The target is a redoxin from Pseudomonadota, and the sequence used here may represent a single domain of it: MADFHGRVILLNLWATWCPPRREEMPSLDRLNAKRGGPDFEVVALSIDRDPDLVKPFYQDFGIRTLKHYVDPTTKVSDTLRAPGVPTTLLIDQEGREIGRAMEPAAWDGPQVEALIDGALLYPSVRDSK

The starting binder is an antibody Fv, made of a heavy and a light variable domain: VH: QVQLVQSGAEVKKPGSSVKVSCKASGYTFDDYAISWVRQAPGQGLEYLGIIILEYDYINYNEKFKGRVTITADKSTSTAYMELSSLRSEDTAVYYCAREPLDGSIYVFSIDVWGQGTMVTVSS VL: DVVMTQSPLSLPVTLGQPASISCRSSQSLLYIKGNNLLYWFQQRPGQSPRRLIYKASNRDSGVPDRFSGSGSGTDFTLKISRVEAEDVGVYYCMQNMDYPYTFGQGTKLEIK

Predicted starting complex, target first:
């Protein structure tokens, strides 16, 4: 998590075997392609026990921009108190959670982009929540 | 040999709870999932939920949300399903089933069933 | 939920004759690498279900070659080329494309 300091992060906890991922993961990849850069990144963190499943999954589902992030021992997932997959968190530039969703979504839509815009433009507002 | 051995038949009153056990043998319990499916007398099959043991991940059929609890004890290779607030329409045979992961397509699926546990709910 | 519809629901067959059971899903079951997430189970009288076919067309170990599965997308078929007495029972299709897993209503195969 310290590696992402200075960026707004959309953190998605997922697994190759979970049925919602087949639609959700491509939408995350499209969001990252559109918005990823120095100030924002989509971080798709796999909890698959065999992390070697992730790259073939990316190839099979046409995932082009998401990086290979894995948490096979669930250390990060447990620290974030995530109850399972899918779980998606919006994290500010200081590593603070400013929102979470426990259900799959189409992540490349205008509502999600508005949340990202808000996180990028009003960092002090997050401290009041 | 792969085996799933379930606990014996139960007769319950409405409003009570039942906990069915499913003991696995012949394979590495933690590497598989266990799902639960029921069959009312003369009726078809109905999915209750799944536990994926490697991840402690559980999915419940929303039809039973709040009434079904699925757990497991890895030290005894035993899965459990508890159904609360029993009604007469919960009378059924309850099955556990094992699910291997097909890593080539990233899918768990049922391959072996337990023998079933008859649960009868009557006044 | 994905709706699975079987036909016929009752299938009386003469010994030695073929049998065919249809299963239709409310959405495509075609997944990656050409795999369909459709399964066939046999339940003999008084027994638990037994897997016959996985991923639409793959016969399970120990299942006689008179059983075959076919189809793709939304329409699937289980065929028995020559019905034997031990084939009496109820046959179910199932999908695991989405939670909850759902089953067809079952097809009761009986010998005339």
């Amino acid at each position: 998590m310290a590696d992402f300091h200075g960026r707004v992060i959309l953190l998605n906890l997922w697994a190759t075997w979970c049925p919602p991922r087949r639609e959700e993961m491509p939408s995350l990849d499209r969001l990252n392609a559109k918005r990823g850069g120095p100030d924002f990144e989509v971080v798709a963190l796999s909890i698959d026990r065999d992390p070697d499943l992730v790259k073939p999954f990316y190839q099979d589902f046409g995932i082009r921009t998401l990086k290979h992030y894995v948490d096979p021992t669930t250390k990060v997932s447990d620290t974030l108190r995530a109850p399972g997959v899918p779980t998606t968190l919006l994290i500010d530039q200081e590593g603070r959670e400013i929102g979470r969703a426990m259900e799959p979504a189409a992540w490349d839509g205008p509502q999600v982009e508005a949340l990202i815009d808000g996180a990028l433009l009003y960092p002090s507002v997050r401290d009041s929540k | 040999q792969v085996q799933l051995v379930q606990s014996g038949a139960e007769v319950k009153k409405p409003g009570s709870s039942v906990k069915v056990s499913c003991k696995a043998s012949g394979y590495t319990f933690d590497d598989y999932a266990i799902s639960w499916v029921r069959q009312a007398p003369g009726q078809g099959l109905e999915y209750l939920g799944i536990i994926i043991l490697e991840y402690d991940y559980i999915n419940y059929n929303e039809k039973f949300k709040g009434r079904v609890t699925i757990t497991a004890d890895k030290s005894t290779s035993t899965a459990y399903m508890e159904l609360s607030s029993l009604r007469s329409e919960d009378t059924a045979v309850y099955y556990c089933a094992r699910e291997p992961l097909d890593g080539s397509i990233y899918v768990f699926s049922i391959d072996v069933w337990g023998q079933g546990t008859m649960v009868t709910v009557s006044s | 939920d994905v709706v699975m519809t079987q036909s016929p629901l009752s299938l009386p067959v003469t010994l030695g004759q073929p049998a065919s059971i249809s299963c239709r899903s409310s959405q495509s079951l075609l997944y990656i690498k050409g795999n369909n997430l459709l399964y066939w189970f046999q339940q003999r009288p008084g027994q638990s279900p037994r897997r016959l076919i996985y991923k639409a067309s793959n016969r399970d170990s120990g299942v006689p070659d008179r059983f075959s599965g076919s189809g793709s997308g939304t329409d699937f078929t289980l065929k028995i080329s020559r019905v034997e007495a031990e084939d009496v029972g109820v046959y179910y299709c199932m999908q695991n494309m989405d939670y909850p897993y759902t089953f067809g209503q079952g097809t009761k195969l009986e010998i005339k």

The site of interest on the target combines loops, which carry T16, W17, P19, I47 to D50 and V85, with helices, which carry R21, R22, L53, P56, F57, D60 and F61. Residues are numbered sequentially along each chain, not by an antibody convention. All structures and binding effects described here are computed, and would need to be confirmed by experiment. Each variant is made from the best design so far and compared with it, beginning with the starting Fv, which cannot be placed reliably on the target.

## Heavy Y57D

With heavy Y57D present in CDR-H2, the binder's hold on the target is predicted to loosen. A small acidic side chain replaces an aromatic ring, but neither design has a dependable binding mode, so contacts cannot explain the loss. The substitution is dropped.

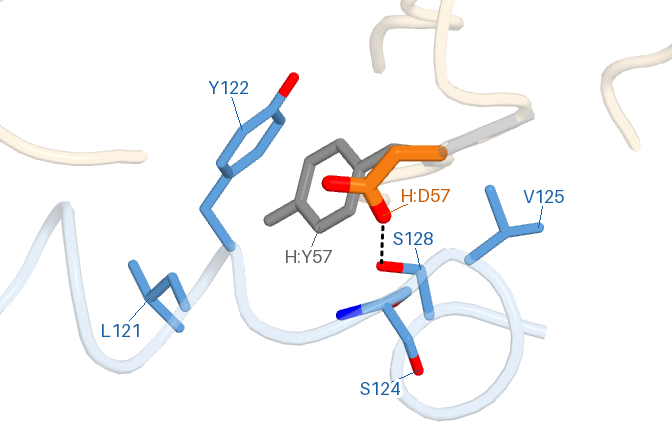
Heavy Y57D, with the old binder laid onto the new pose, showing the old side chain in gray, the new one in orange and target L121, Y122 and V125 in blue. In every panel, a dashed line is a polar contact in that particular model; the text goes by what most predictions agree on, which may be fewer bonds.

## Heavy Y57R and F108M

Here heavy Y57R is examined together with heavy F108M in CDR-H3. Predicted binding is diminished, and neither is kept. Both exchange a ring for a flexible chain, but the complex remains uncertain and their effects cannot be separated.

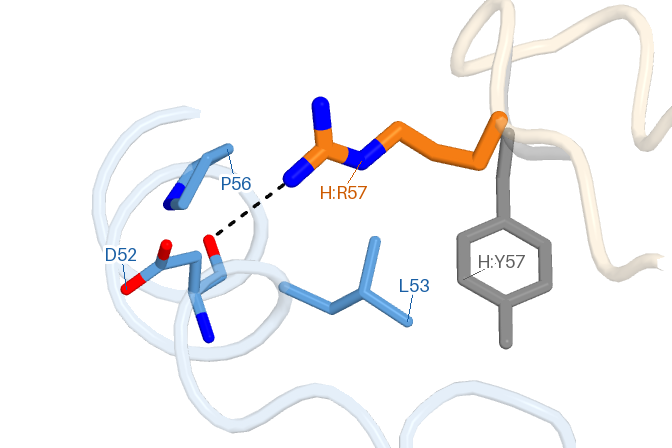
Heavy Y57R, with the old binder superposed on the new pose, and target D52, L53 and P56.

## Heavy Y106L

Introducing heavy Y106L into CDR-H3 lowers the binder's computed affinity. Leucine is hydrophobic but lacks tyrosine's ring and hydroxyl. Either might matter, although no reliable structure shows which, and tyrosine stays.

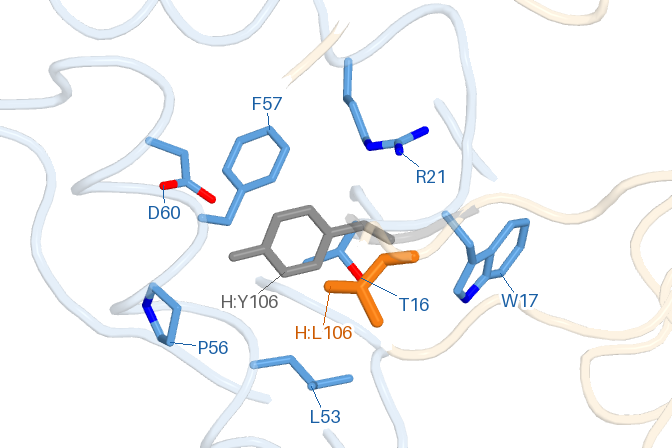
Heavy Y106L with target T16, W17, R21, P56, F57 and D60.

## Heavy Y106L and light M97W

The variant combining heavy Y106L with light M97W in CDR-L3 is expected to bind less avidly than the best design so far. Its placement is again unresolved. The bulky tryptophan does not appear to make up for the leucine, and the pair is discarded.

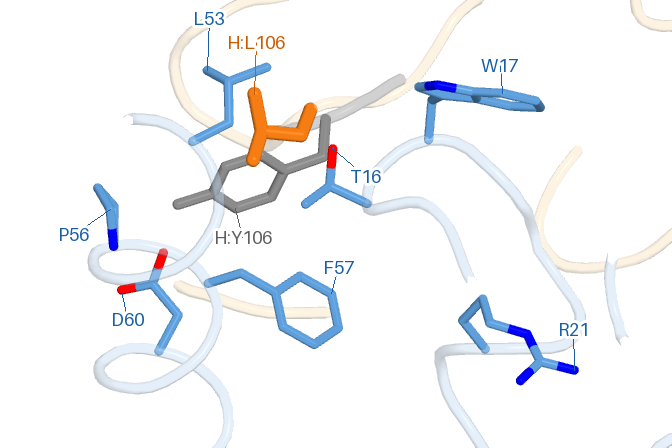
Heavy Y106L in the double variant, with target T16, W17, R21, P56, F57 and D60.

## Light Y99W

With light Y99W in CDR-L3, the binder's modelled hold stays about the same. The larger ring finds no consistent partner on the target, which may be why it adds nothing. The starting sequence remains the best design so far.

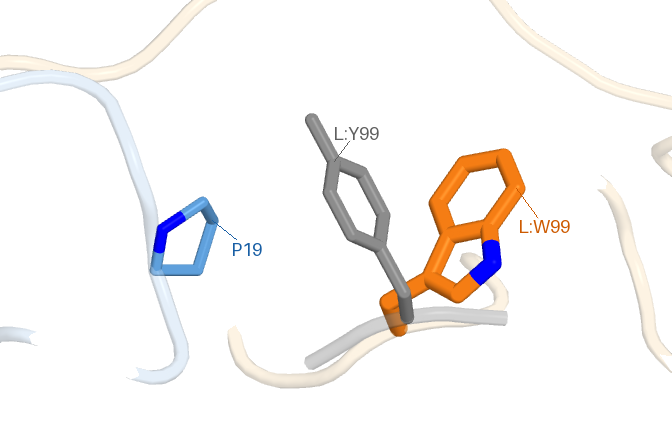
Light Y99W with target P19.

## Heavy V107Q and light Y31F

Here heavy V107Q in CDR-H3 is examined with light Y31F in CDR-L1. Predicted binding is enhanced, and both are carried forward.

The binder now adopts a defined position, with heavy Q107 hydrogen bonding to target R21 and light F31 resting against target R22 and F61. Glutamine offers arginine a hydrogen-bond acceptor that valine's side chain lacks, while phenylalanine suits both an aromatic neighbour and the aliphatic stem of an arginine. Either substitution, or both, could account for the gain.

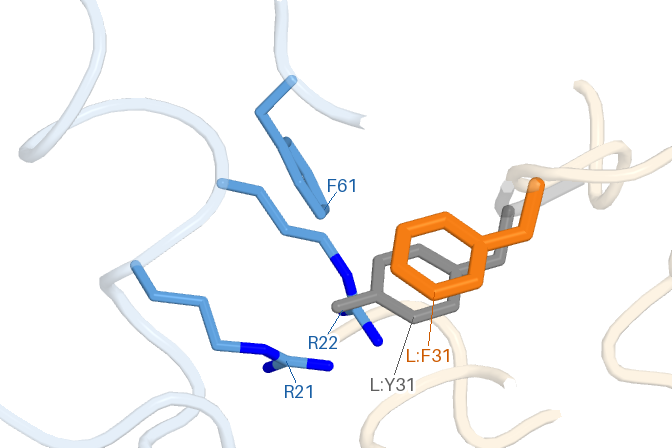
Light Y31F with target R21, R22 and F61.

## Heavy F108M

Introducing heavy F108M alone sharply lowers predicted affinity. Heavy F108 lies against target W17, whereas with methionine the binder can no longer be placed with confidence. A rigid, flat ring probably supports the target's indole in a way that a flexible chain cannot. Phenylalanine is retained.

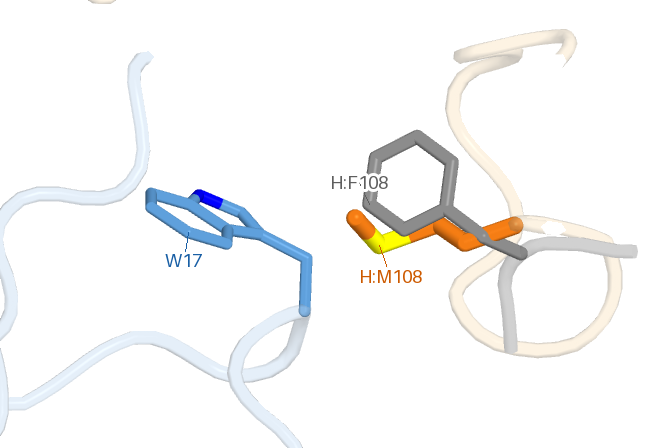
Heavy F108M with target W17.

## Heavy Q107W

The heavy Q107W variant is expected to bind far less avidly than the best design so far. The amide that hydrogen bonds to target R21 is removed, and the binding mode becomes uncertain, as it is in the variants carrying valine. This suggests that the position prefers a slender polar side chain, and glutamine stays.

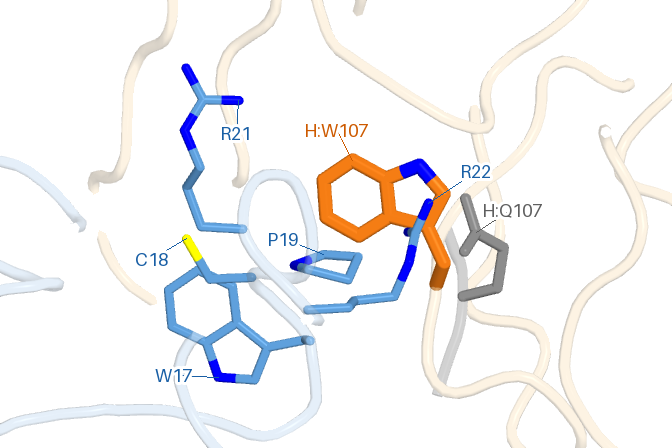
Heavy Q107W with target W17, C18, P19, R21 and R22.

## Heavy G103K

Provided heavy G103K is present in CDR-H3, the binder's hold is predicted to tighten. Glycine only grazes target L53, whereas lysine lies against it and forms a salt bridge with target D50. A hydrocarbon stem ending in a positive charge seems well matched to this pairing of leucine and aspartate.

Elsewhere, heavy Y106 gains contact with target P56, while heavy E54 loses its salt bridge to target R49 and heavy Y55 its hydrogen bond to target W17. The gains apparently outweigh these losses, and lysine is carried forward.

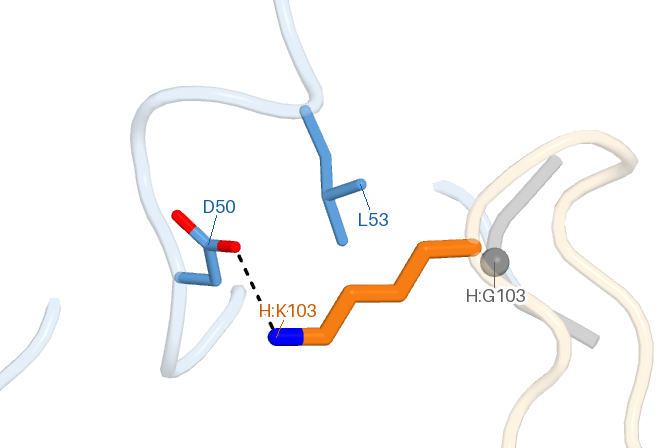
Heavy G103K with target D50 and L53.

## Heavy L101Y

Here heavy L101Y, also in CDR-H3, is examined. Computed binding is enhanced by it, and it joins the best design so far.

Leucine already touches target W17. Tyrosine preserves that contact and adds hydrogen bonds to the side chain of target T16 and the backbone of T16 and W17, so the benefit plausibly comes from satisfying polar groups beside a hydrophobic surface. Heavy Y55 also gains contact with target D48, while heavy Y106 gives up its packing against target L53 and P56.

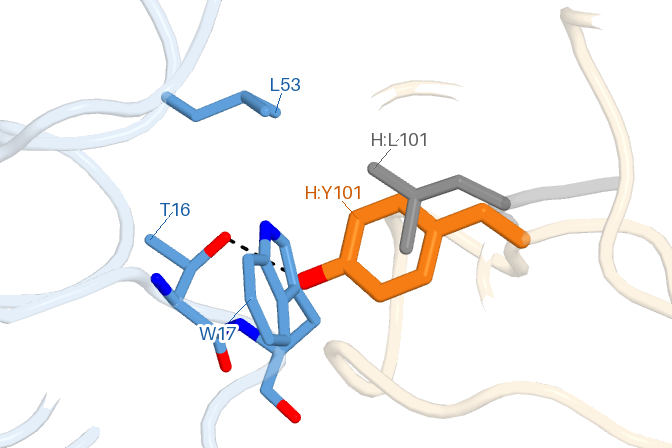
Heavy L101Y with target T16, W17 and L53.

## Heavy E54K

Introducing heavy E54K into CDR-H2 lowers predicted affinity. Both residues lie against target R49 and make a backbone hydrogen bond to it, so the contacts do not explain the difference. Repulsion between lysine and arginine is a likely cause, and glutamate is kept.

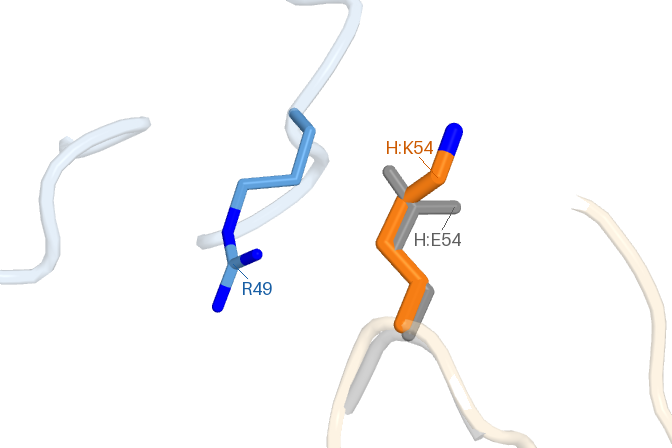
Heavy E54K with target R49.

## Light F31I

The light F31I variant is expected to bind about as well as the best design so far. Isoleucine meets target R22 and F61 as phenylalanine does, and heavy Q107 gains a hydrogen bond to target R22. Nonpolar bulk thus seems sufficient here, with or without a ring. In the absence of a clear gain, phenylalanine remains.

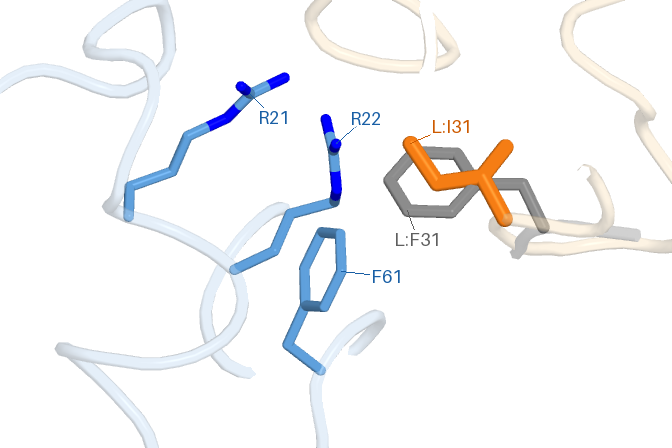
Light F31I with target R21, R22 and F61.

## Heavy F108Y

With heavy F108Y present, the binder's modelled hold is essentially unchanged. Tyrosine keeps the contact with target W17. Set beside the methionine result, this suggests that the ring matters and the hydroxyl is merely tolerated. The substitution is not adopted.

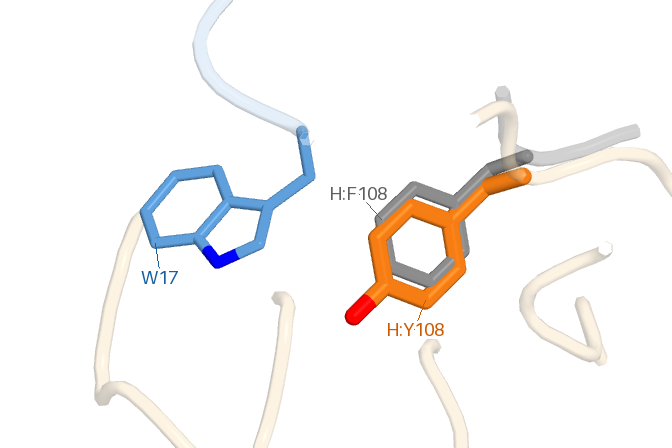
Heavy F108Y with target W17.

## Heavy Y57F

Here heavy Y57F is examined. Predicted binding is largely unaffected by it. Both rings sit against target W17 and P19, so the hydroxyl appears dispensable. The best design so far keeps its tyrosine.

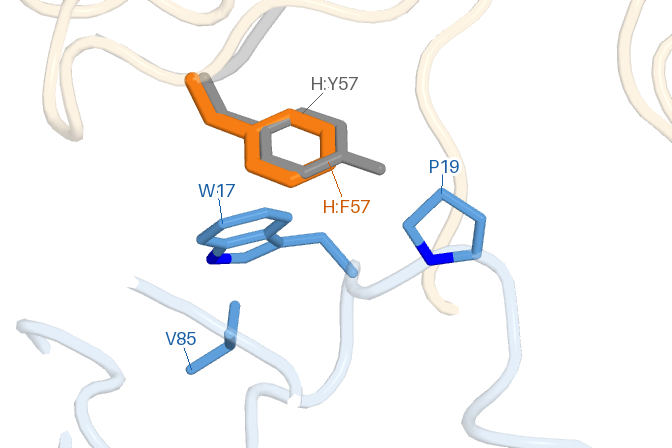
Heavy Y57F with target W17, P19 and V85.

## Heavy Y57W and light M97N

Introducing heavy Y57W and light M97N together keeps computed affinity about the same. Tryptophan preserves the contacts with target W17 and P19 and adds a hydrogen bond to the backbone of target V85. Asparagine retains the backbone hydrogen bond to target R22 but exchanges methionine's packing for a further hydrogen bond.

Heavy E54 regains its salt bridge to target R49, while light D98 loses its own to target R22. These changes may offset one another, and neither substitution is kept.

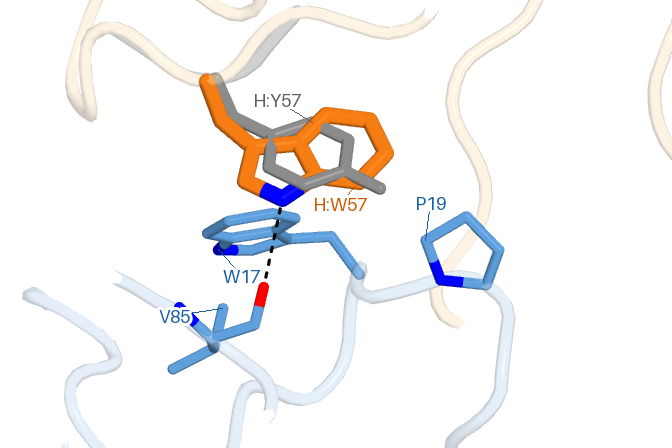
Heavy Y57W with target W17, P19 and V85.

## The resulting design and the target's preferences

The best design overall carries heavy L101Y, G103K and V107Q with light Y31F. It has a confidently modelled interface and is predicted to bind far better than the starting Fv.

Its sequence is: VH: QVQLVQSGAEVKKPGSSVKVSCKASGYTFDDYAISWVRQAPGQGLEYLGIIILEYDYINYNEKFKGRVTITADKSTSTAYMELSSLRSEDTAVYYCAREPYDKSIYQFSIDVWGQGTMVTVSS VL: DVVMTQSPLSLPVTLGQPASISCRSSQSLLFIKGNNLLYWFQQRPGQSPRRLIYKASNRDSGVPDRFSGSGSGTDFTLKISRVEAEDVGVYYCMQNMDYPYTFGQGTKLEIK

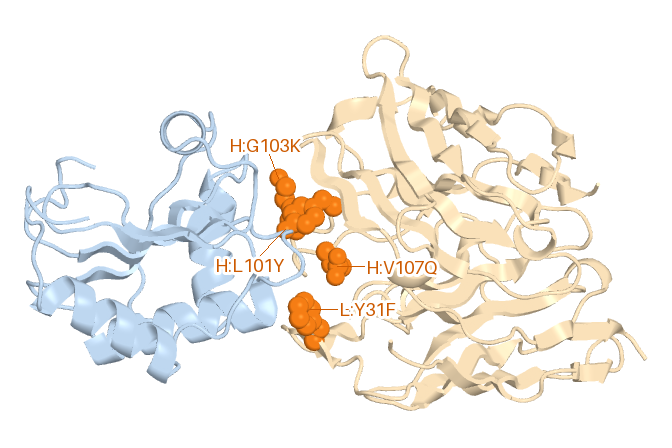
The final complex, with the target in pale blue, the binder in pale orange and the side chains that differ from the start as orange spheres.

The predictions favor aromatic side chains around target W17, supplied by heavy Y55, Y57, Y101 and F108 alongside the aliphatic heavy I52. Heavy position 108 accepts phenylalanine or tyrosine, and heavy 57 accepts either, or tryptophan when paired with light M97N. At heavy 101, a ring that can also hydrogen bond is preferred to leucine. Heavy Y106 extends the interface across target T16, F57, D60 and F61, where it likewise combines packing with hydrogen bonds.

Around this core, the predictions favor complementary charge: heavy K103 at target D50, light K33 at target D60, light D98 at target R22 and heavy E54 near target R49. Glutamine is the preferred residue tried at heavy 107, although its bond to target R21 is not among the final modelled contacts. On the light chain, phenylalanine or isoleucine at position 31 covers target R22 and F61, with further packing from light I32, M97 and Y99.

The largest predicted losses come from removing the ring at heavy 108 and placing tryptophan at heavy 107. Lysine at heavy 54 is also disfavored, as are aspartate at heavy 57 and leucine at heavy 106, though these last two are judged without a reliable structure.